Interviewer: The target is a Mu-like prophage FluMu N-terminal domain-containing protein from Alphaproteobacteria: MAQYHVKNGSHVAKAFKVRGGHRVVPAGKEADIVDAKELTEAQIEAFEREGVKVKAKGGKAKTGQPELDPTALRAVHHGGGRFDIVQGDEVLASGLSKADADAFSAMSEEEKAEYVKATKT

The starting binder is a nanobody, numbered sequentially rather than by an antibody scheme: QVQLVESGGGLVQAGDSLRLSCAASGLPFRAYSMGWFRQAPGREREFVASISRLGAETYGTDSVKGRFAISRDNAKNTMYLQMNSLKPEDTAVYYCAASRDDRPYGDFDYWGQGTQVTVSS

The two are predicted to dock like this:
Amino acid sequence: MAQYHVKNGSHVAKAFKVRGGHRVVPAGKEADIVDAKELTEAQIEAFEREGVKVKAKGGKAKTGQPELDPTALRAVHHGGGRFDIVQGDEVLASGLSKADADAFSAMSEEEKAEYVKATKT
Amino acid sequence: QVQLVESGGGLVQAGDSLRLSCAASGLPFRAYSMGWFRQAPGREREFVASISRLGAETYGTDSVKGRFAISRDNAKNTMYLQMNSLKPEDTAVYYCAASRDDRPYGDFDYWGQGTQVTVSS
């Protein structure tokens, strides 16, 4: 899976294939797309022709390992429709709704770290 | 010391709008879901609306649906309740509350002192 920064300079929303579905970047907006299906050079060029700039972000090559980075902040399903924020095996926050978990997952790594820091104290 | 302080209540006429504020201090605001409850004389305190930690999900009781809107400004540690199309049956003391549980009902850990809203016909 890959990570891209997408700036959609076109007049239509663009959908990117990600794990578990699609992530939409609205017209005139930009976003980081994580867990994305890897795009070919031809696909990236096609987006650029439409005014959609796609740049690979911190593109560490997949080594065939799971994407589990023990330092990564992740929202994971706990059960009962509730989600935890975890780092490795440590639970840093619990009881999040799915909507908040999705919002957290869409954050950049810097934003995630800032949120976790702000919830302490 | 945790404090939740409501403001913005008052006497208004049916059909008017009113905006309540809840200023929070002494807690990491971003770690809490926030809620509004109300209590009319001789009645049990009832749930009005709630908003999740990141603001991505809100709930509202049926009697205020479409008329009241809850929001939060995490930079200001403040939650709001926009009350439109007010009716005499909305007359009550309105309380803000804070919980680490995103569910619309259940245990809220902290409560404010309340602000009076009176709607005359």

How does it sit?

Designer: Every structure and binding effect here is computed, not measured. The binder's CDR1 lies against target Tyr115, Thr119 and Thr121. CDR2 surrounds the target's helical Asp100 with hydrogen bonds, while CDR3 reaches target Arg82 and Ser97.

Interviewer: The first trial is P28H+R30V+L54H. Binder Pro28 touches target Thr119 and Thr121, Arg30 touches Tyr115, and Leu54 touches Asp100, Phe104, Met107 and Tyr115. True or false: predicted binding weakens.

Designer: True, greatly. No reliable pose emerges. Polar histidine may suit Leu54's greasy surroundings poorly, but the substitutions can't be separated.

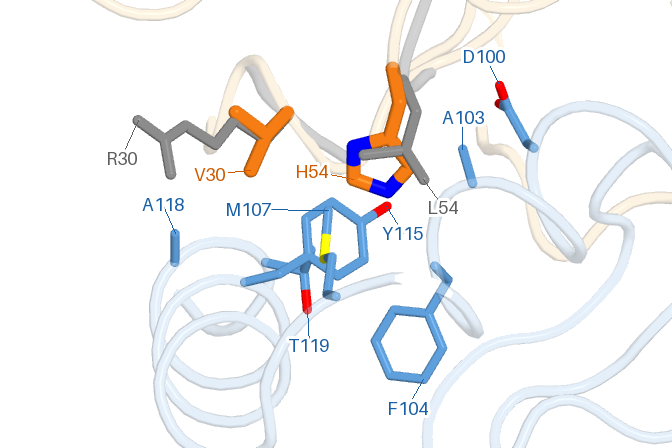
L54H and R30V near target Phe104, Met107 and Tyr115, with old side chains gray, new ones orange and target residues blue. The close-ups each come from a single predicted structure, whose polar contacts are dashed; some don't hold up in repeat predictions, and the text doesn't count them.

Interviewer: Binder Ala56 nestles against target Ala99 and Asp100. Does A56D make a better binder in the model?

Designer: No, a far worse one, with no dependable placement. Aspartate probably crowds the spot and repels target Asp100.

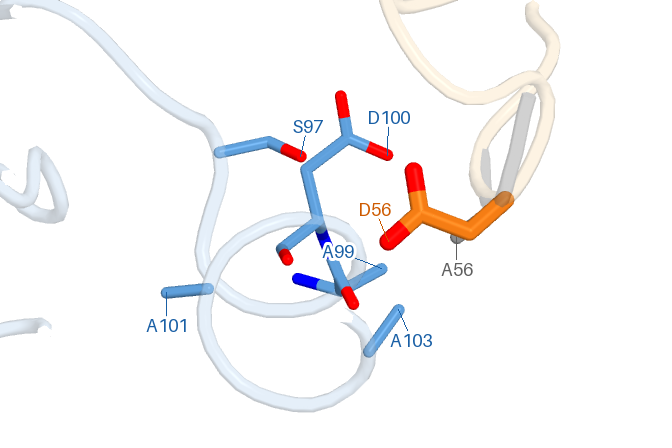
A56D beside target Ala99 and Asp100.

Interviewer: Consider P28D+R53S+D101N. Binder Pro28 meets the target's threonines, Arg53 touches Ser94, Leu96 and Asp100, and Asp101 forms a salt bridge with Arg82. Is the expected grip tighter?

Designer: Seemingly not; it loosens greatly, leaving the pose uncertain. Neutral asparagine can't form that salt bridge, one of several possible causes.

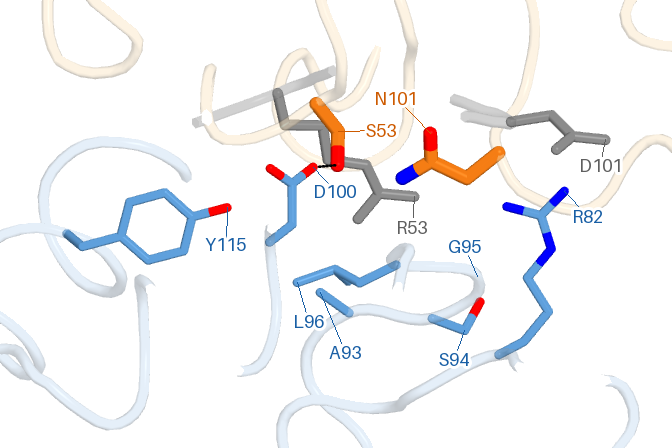
R53S and D101N with target Arg82, Ser94 and Leu96.

Interviewer: Binder Arg30 rests on target Tyr115 and hydrogen-bonds to it through its backbone. True or false: R30S weakens predicted binding.

Designer: False; it hardly changes. The pose shifts, but serine keeps both contacts, suggesting the long side chain is dispensable. The starting design remains the incumbent, our best so far.

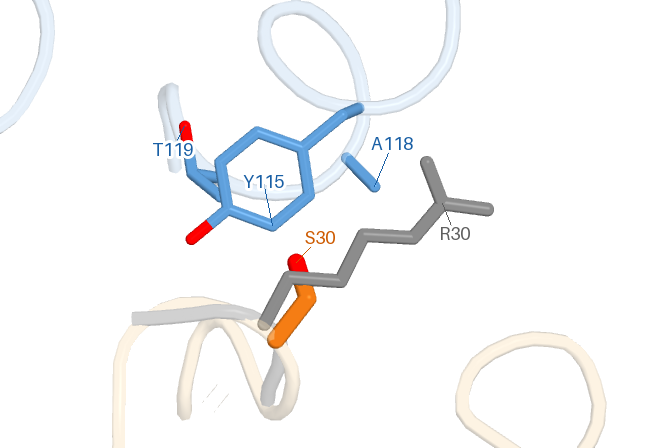
R30S beside target Tyr115.

Interviewer: In R53F+D102S+Y105E, binder Arg53 and Asp102 bond to the target backbone at Ser94 and Ser97 respectively, while Tyr105 has no lasting contact. Is this predicted to bind better?

Designer: No, far worse, without a trustworthy pose. Phenylalanine's side chain can't donate arginine's hydrogen bonds, which may contribute.

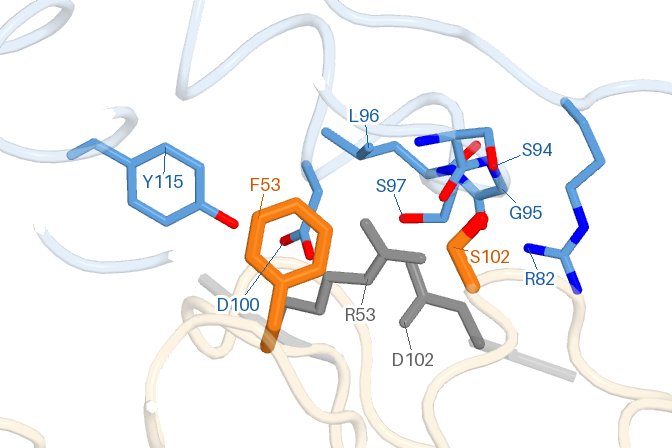
R53F and D102S along target Ser94 to Ser97.

Interviewer: Take S52V+A56L+R103G. Binder Ser52 hydrogen-bonds to target Asp100, Ala56 sits against it, and Arg103 leans on Arg82. Does the modelled hold tighten?

Designer: Apparently not; it is much looser, with no convincing pose. Losing a hydroxyl and adding bulk could both disturb the fit around target Asp100.

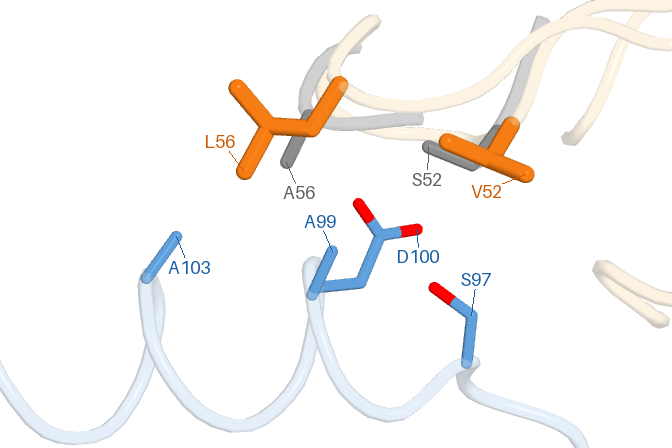
A56L and S52V around target Ala99 and Asp100.

Interviewer: Binder Leu54 lies among target Phe104, Met107 and Tyr115. True or false: L54N weakens predicted binding.

Designer: True, severely, and the model can't place the binder reliably. A polar amide is probably a poor substitute for leucine in that hydrophobic patch.

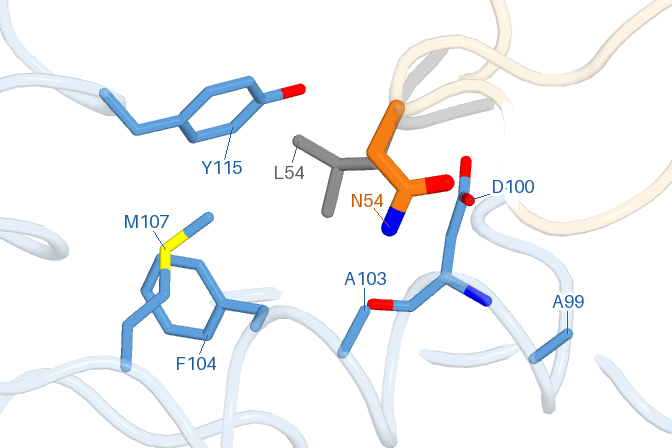
L54N among target Phe104, Met107 and Tyr115.

Interviewer: Binder Tyr105 has no lasting target contact. Does Y105E alone make a better binder, by prediction?

Designer: Yes, a far better one, and it becomes the incumbent. Glu105 only grazes target Arg82. Binder Asp102 gains a backbone bond to target Gly95 and contact with Leu96 and Ser97, while binder Glu57 loses its bond to Ser97. Negative charge near Arg82 may help CDR3 settle. That points to R53F, D102S or both as the trouble in the earlier combination.

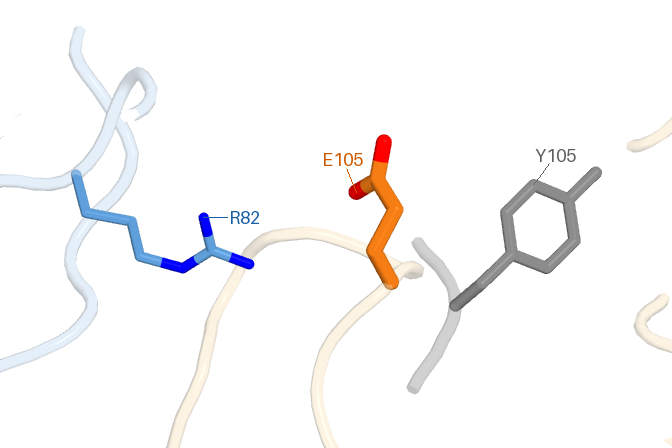
Y105E near target Arg82.

Interviewer: In this incumbent, Arg103 leans on target Arg82. Is R103Y expected to hold more tightly?

Designer: Seemingly not; its grip loosens. Tyr103 touches target Arg82 and Ser97 and bonds to Arg82 through its backbone, and binder Glu57 regains its bond to Ser97. Those contacts don't explain the decline.

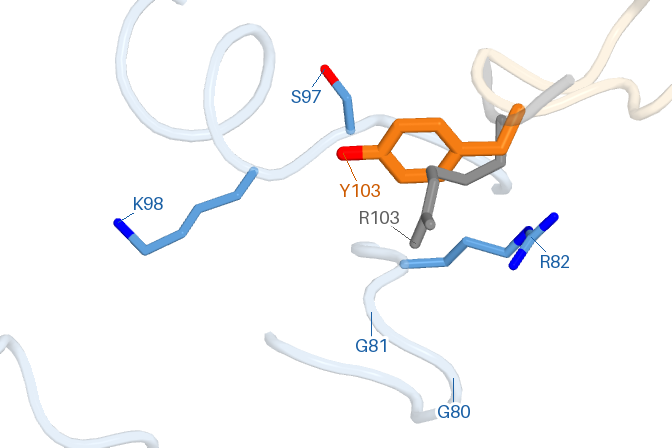
R103Y with target Arg82 and Ser97.

Interviewer: Now R30S+R103Y+D109A. Binder Arg30 touches target Tyr115, Arg103 touches Arg82, and Asp109 has no steady partner. True or false: predicted binding weakens.

Designer: True. Ser30 keeps its contacts, Ala109 makes none, and Tyr103 sits as it did alone. The tyrosine may again be the cost.

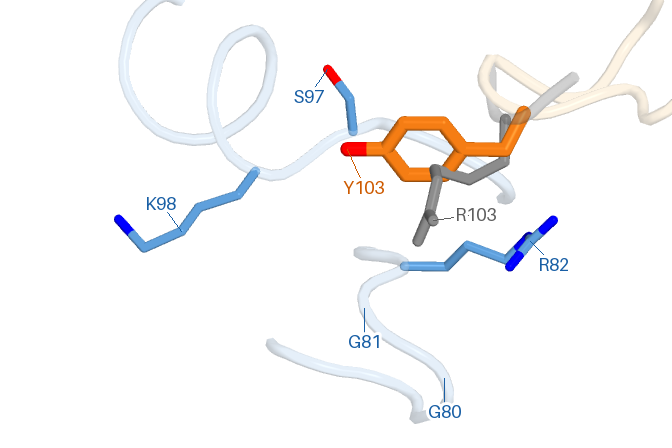
R103Y near target Gly81, Arg82 and Ser97.

Interviewer: What about R53F+S99G+D101F? Binder Arg53 now bonds to the backbone of target Ser94 and Gly95, Ser99 has no steady contact, and Asp101 pairs with Arg82. Is predicted binding better?

Designer: No, far worse, with no credible pose. The phenylalanines remove polar anchors and glycine may slacken the loop, though none is tested alone.

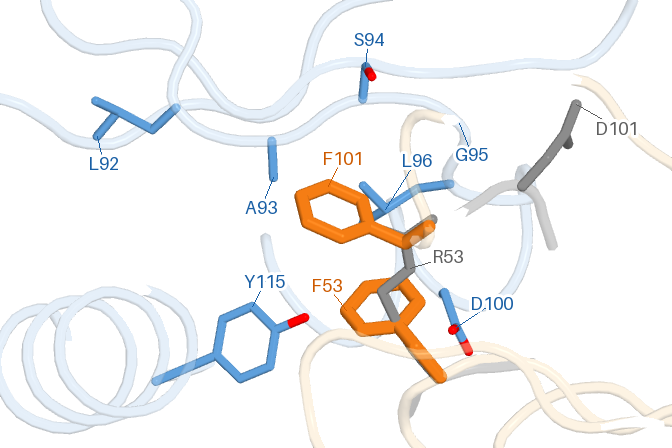
R53F and D101F near target Ser94, Gly95 and Leu96.

Interviewer: In R30H+D101E+D102E, binder Arg30 meets target Tyr115, Asp101 pairs with Arg82, and Asp102 lies along Gly95 to Ser97. Does the computed grip tighten?

Designer: Seemingly not; it loosens sharply. His30 touches target Tyr115 and Ala118 but lacks the backbone bond. Glu101 and binder Arg103 lose Arg82, and Glu102 loses Gly95 and Leu96 while still bonding to Ser97. The acids keep their charge, so length may matter.

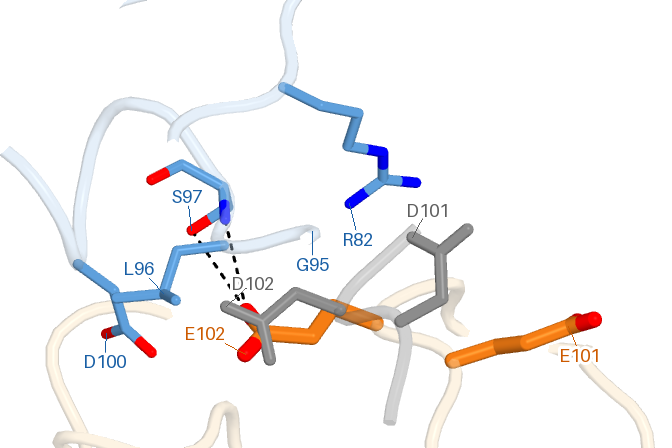
D102E and D101E with target Arg82, Gly95 and Ser97.

Interviewer: Take R30I+E57L+D101L. Binder Arg30 touches target Tyr115, Glu57 touches Ala99, and Asp101 pairs with Arg82. True or false: predicted binding weakens.

Designer: True, greatly, and the pose is unresolved. Losing the salt bridge is again a plausible contributor.

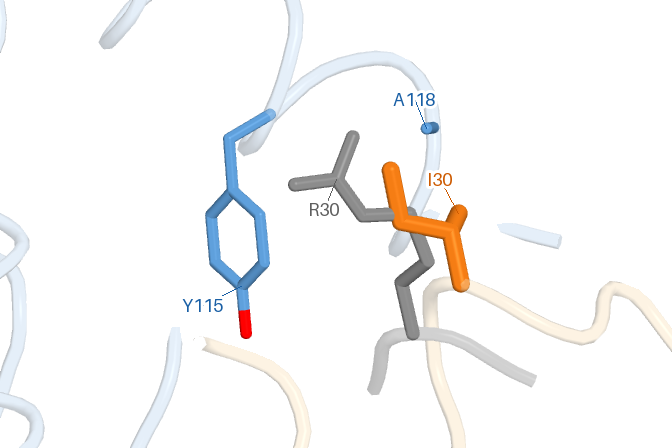
R30I beside target Tyr115 and Ala118.

Interviewer: In G55K+D102S+R103P, binder Gly55 brushes target Asp100, Asp102 follows Gly95 to Ser97, and Arg103 meets Arg82. Is this a better binder in the model?

Designer: No, a far worse one. Lys55 still only brushes target Asp100, Ser102 bonds to Gly95 and Ser97, and Pro103 makes no lasting contact. Binder Asp101 loses its salt bridge and Arg53 loses target Leu96, despite small gains elsewhere. Proline may distort CDR3.

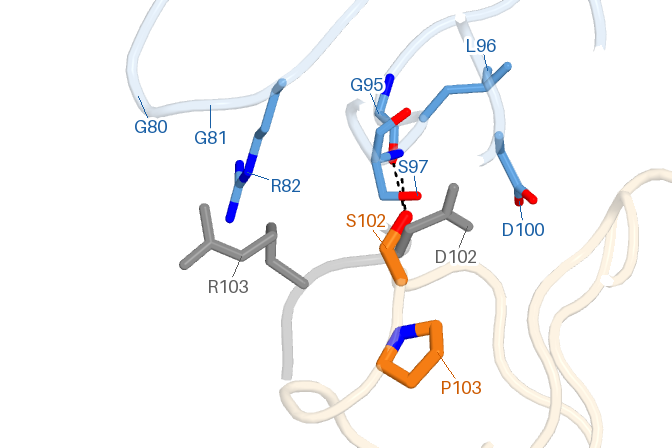
D102S and R103P with target Arg82, Gly95 and Ser97.

Interviewer: Consider L54F+R100K+D101L. Binder Leu54 fills the patch by target Phe104, binder Arg100 skims Ser94 and Gly95, and Asp101 pairs with Arg82. Is the expected hold tighter?

Designer: Apparently it is much looser, with no reliable placement. Phenylalanine could be too bulky, but the salt bridge is removed too.

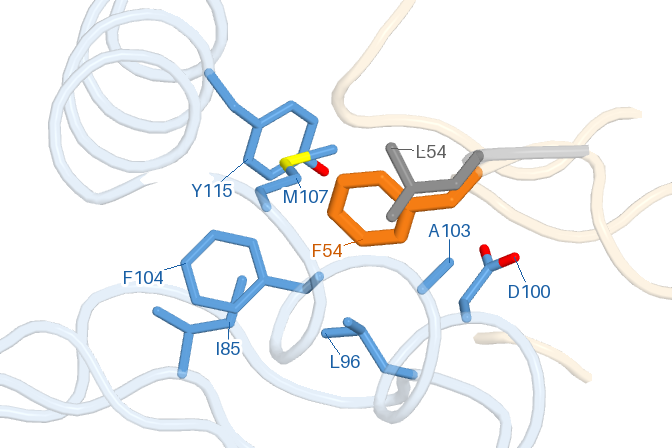
L54F among target Phe104, Met107 and Tyr115.

Interviewer: In S33A+R103Y+D109A, binder Ser33 and Asp109 lack steady contacts, and Arg103 leans on target Arg82. True or false: predicted binding weakens.

Designer: False, it strengthens, making this the incumbent. Tyr103 now bonds to the backbone of target Gly81 and Lys98 and rests against Gly81, Arg82 and Ser97. Neither alanine makes steady contact. Since R103Y fared worse twice, its surroundings seem to matter. Ala33 may help indirectly, but this variant also keeps Arg30, unlike R30S+R103Y+D109A, so credit is uncertain.

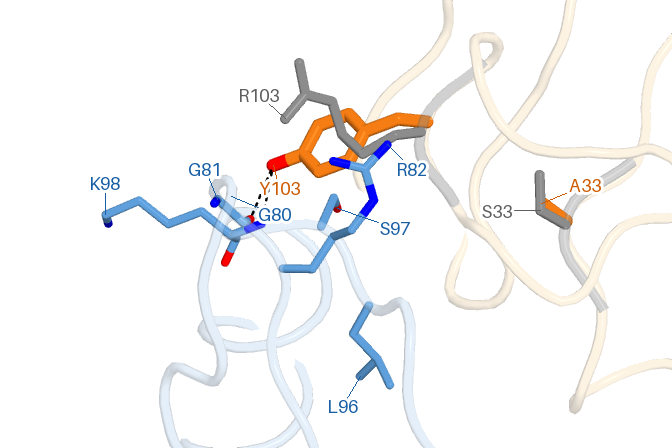
R103Y and S33A, with target Gly81, Arg82 and Lys98.

Interviewer: From there, take P28G+A56N+Y59A. Binder Pro28 meets target Thr119 and Thr121, Ala56 meets Ala99 and Asp100, and Tyr59 skims Ser97. Is predicted binding better?

Designer: No, far worse, without a dependable pose. Crowding at position 56 would fit the aspartate and leucine results, though the other substitutions may contribute.

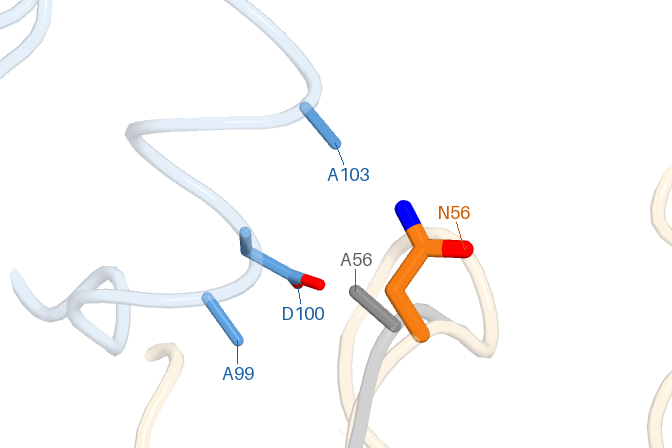
A56N beside target Ala99 and Asp100.

Interviewer: Which design is best overall?

Designer: The one carrying S33A+R103Y+Y105E+D109A, with a confidently modelled interface and far better predicted binding than the start: QVQLVESGGGLVQAGDSLRLSCAASGLPFRAYAMGWFRQAPGREREFVASISRLGAETYGTDSVKGRFAISRDNAKNTMYLQMNSLKPEDTAVYYCAASRDDYPEGDFAYWGQGTQVTVSS

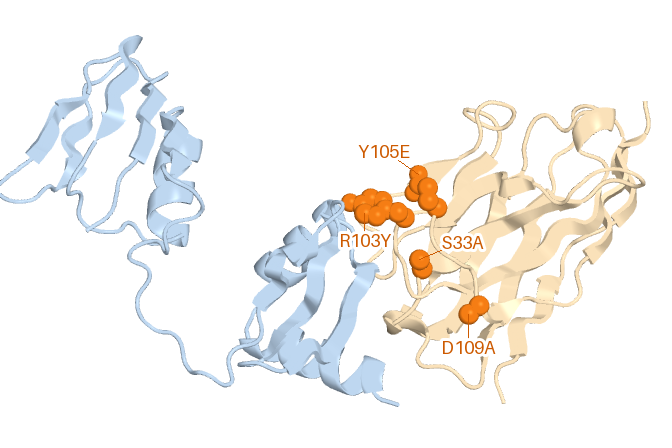
The final complex, target pale blue and binder pale orange, with side chains that differ from the start as orange spheres.

Interviewer: What does this target want from a binder?

Designer: The predictions favor a compact CDR2: Ser52 and backbone groups bonding to target Asp100, a small Ala56, and Leu54 in the hydrophobic patch. They also favor keeping binder Arg53 along the target strand, Asp101 paired with Arg82, Asp102 beside Gly95 to Ser97, and Pro28 against the threonines, though these were changed only in combinations.

Glutamate at binder position 105 gives the clearest predicted gain. Tyrosine at 103 is favored only alongside Ala33 and Ala109, and position 30 tolerates serine in the starting design. The predictions argue against polar residues at 54, acid or bulk at 56, and lengthening the acids at 101 and 102.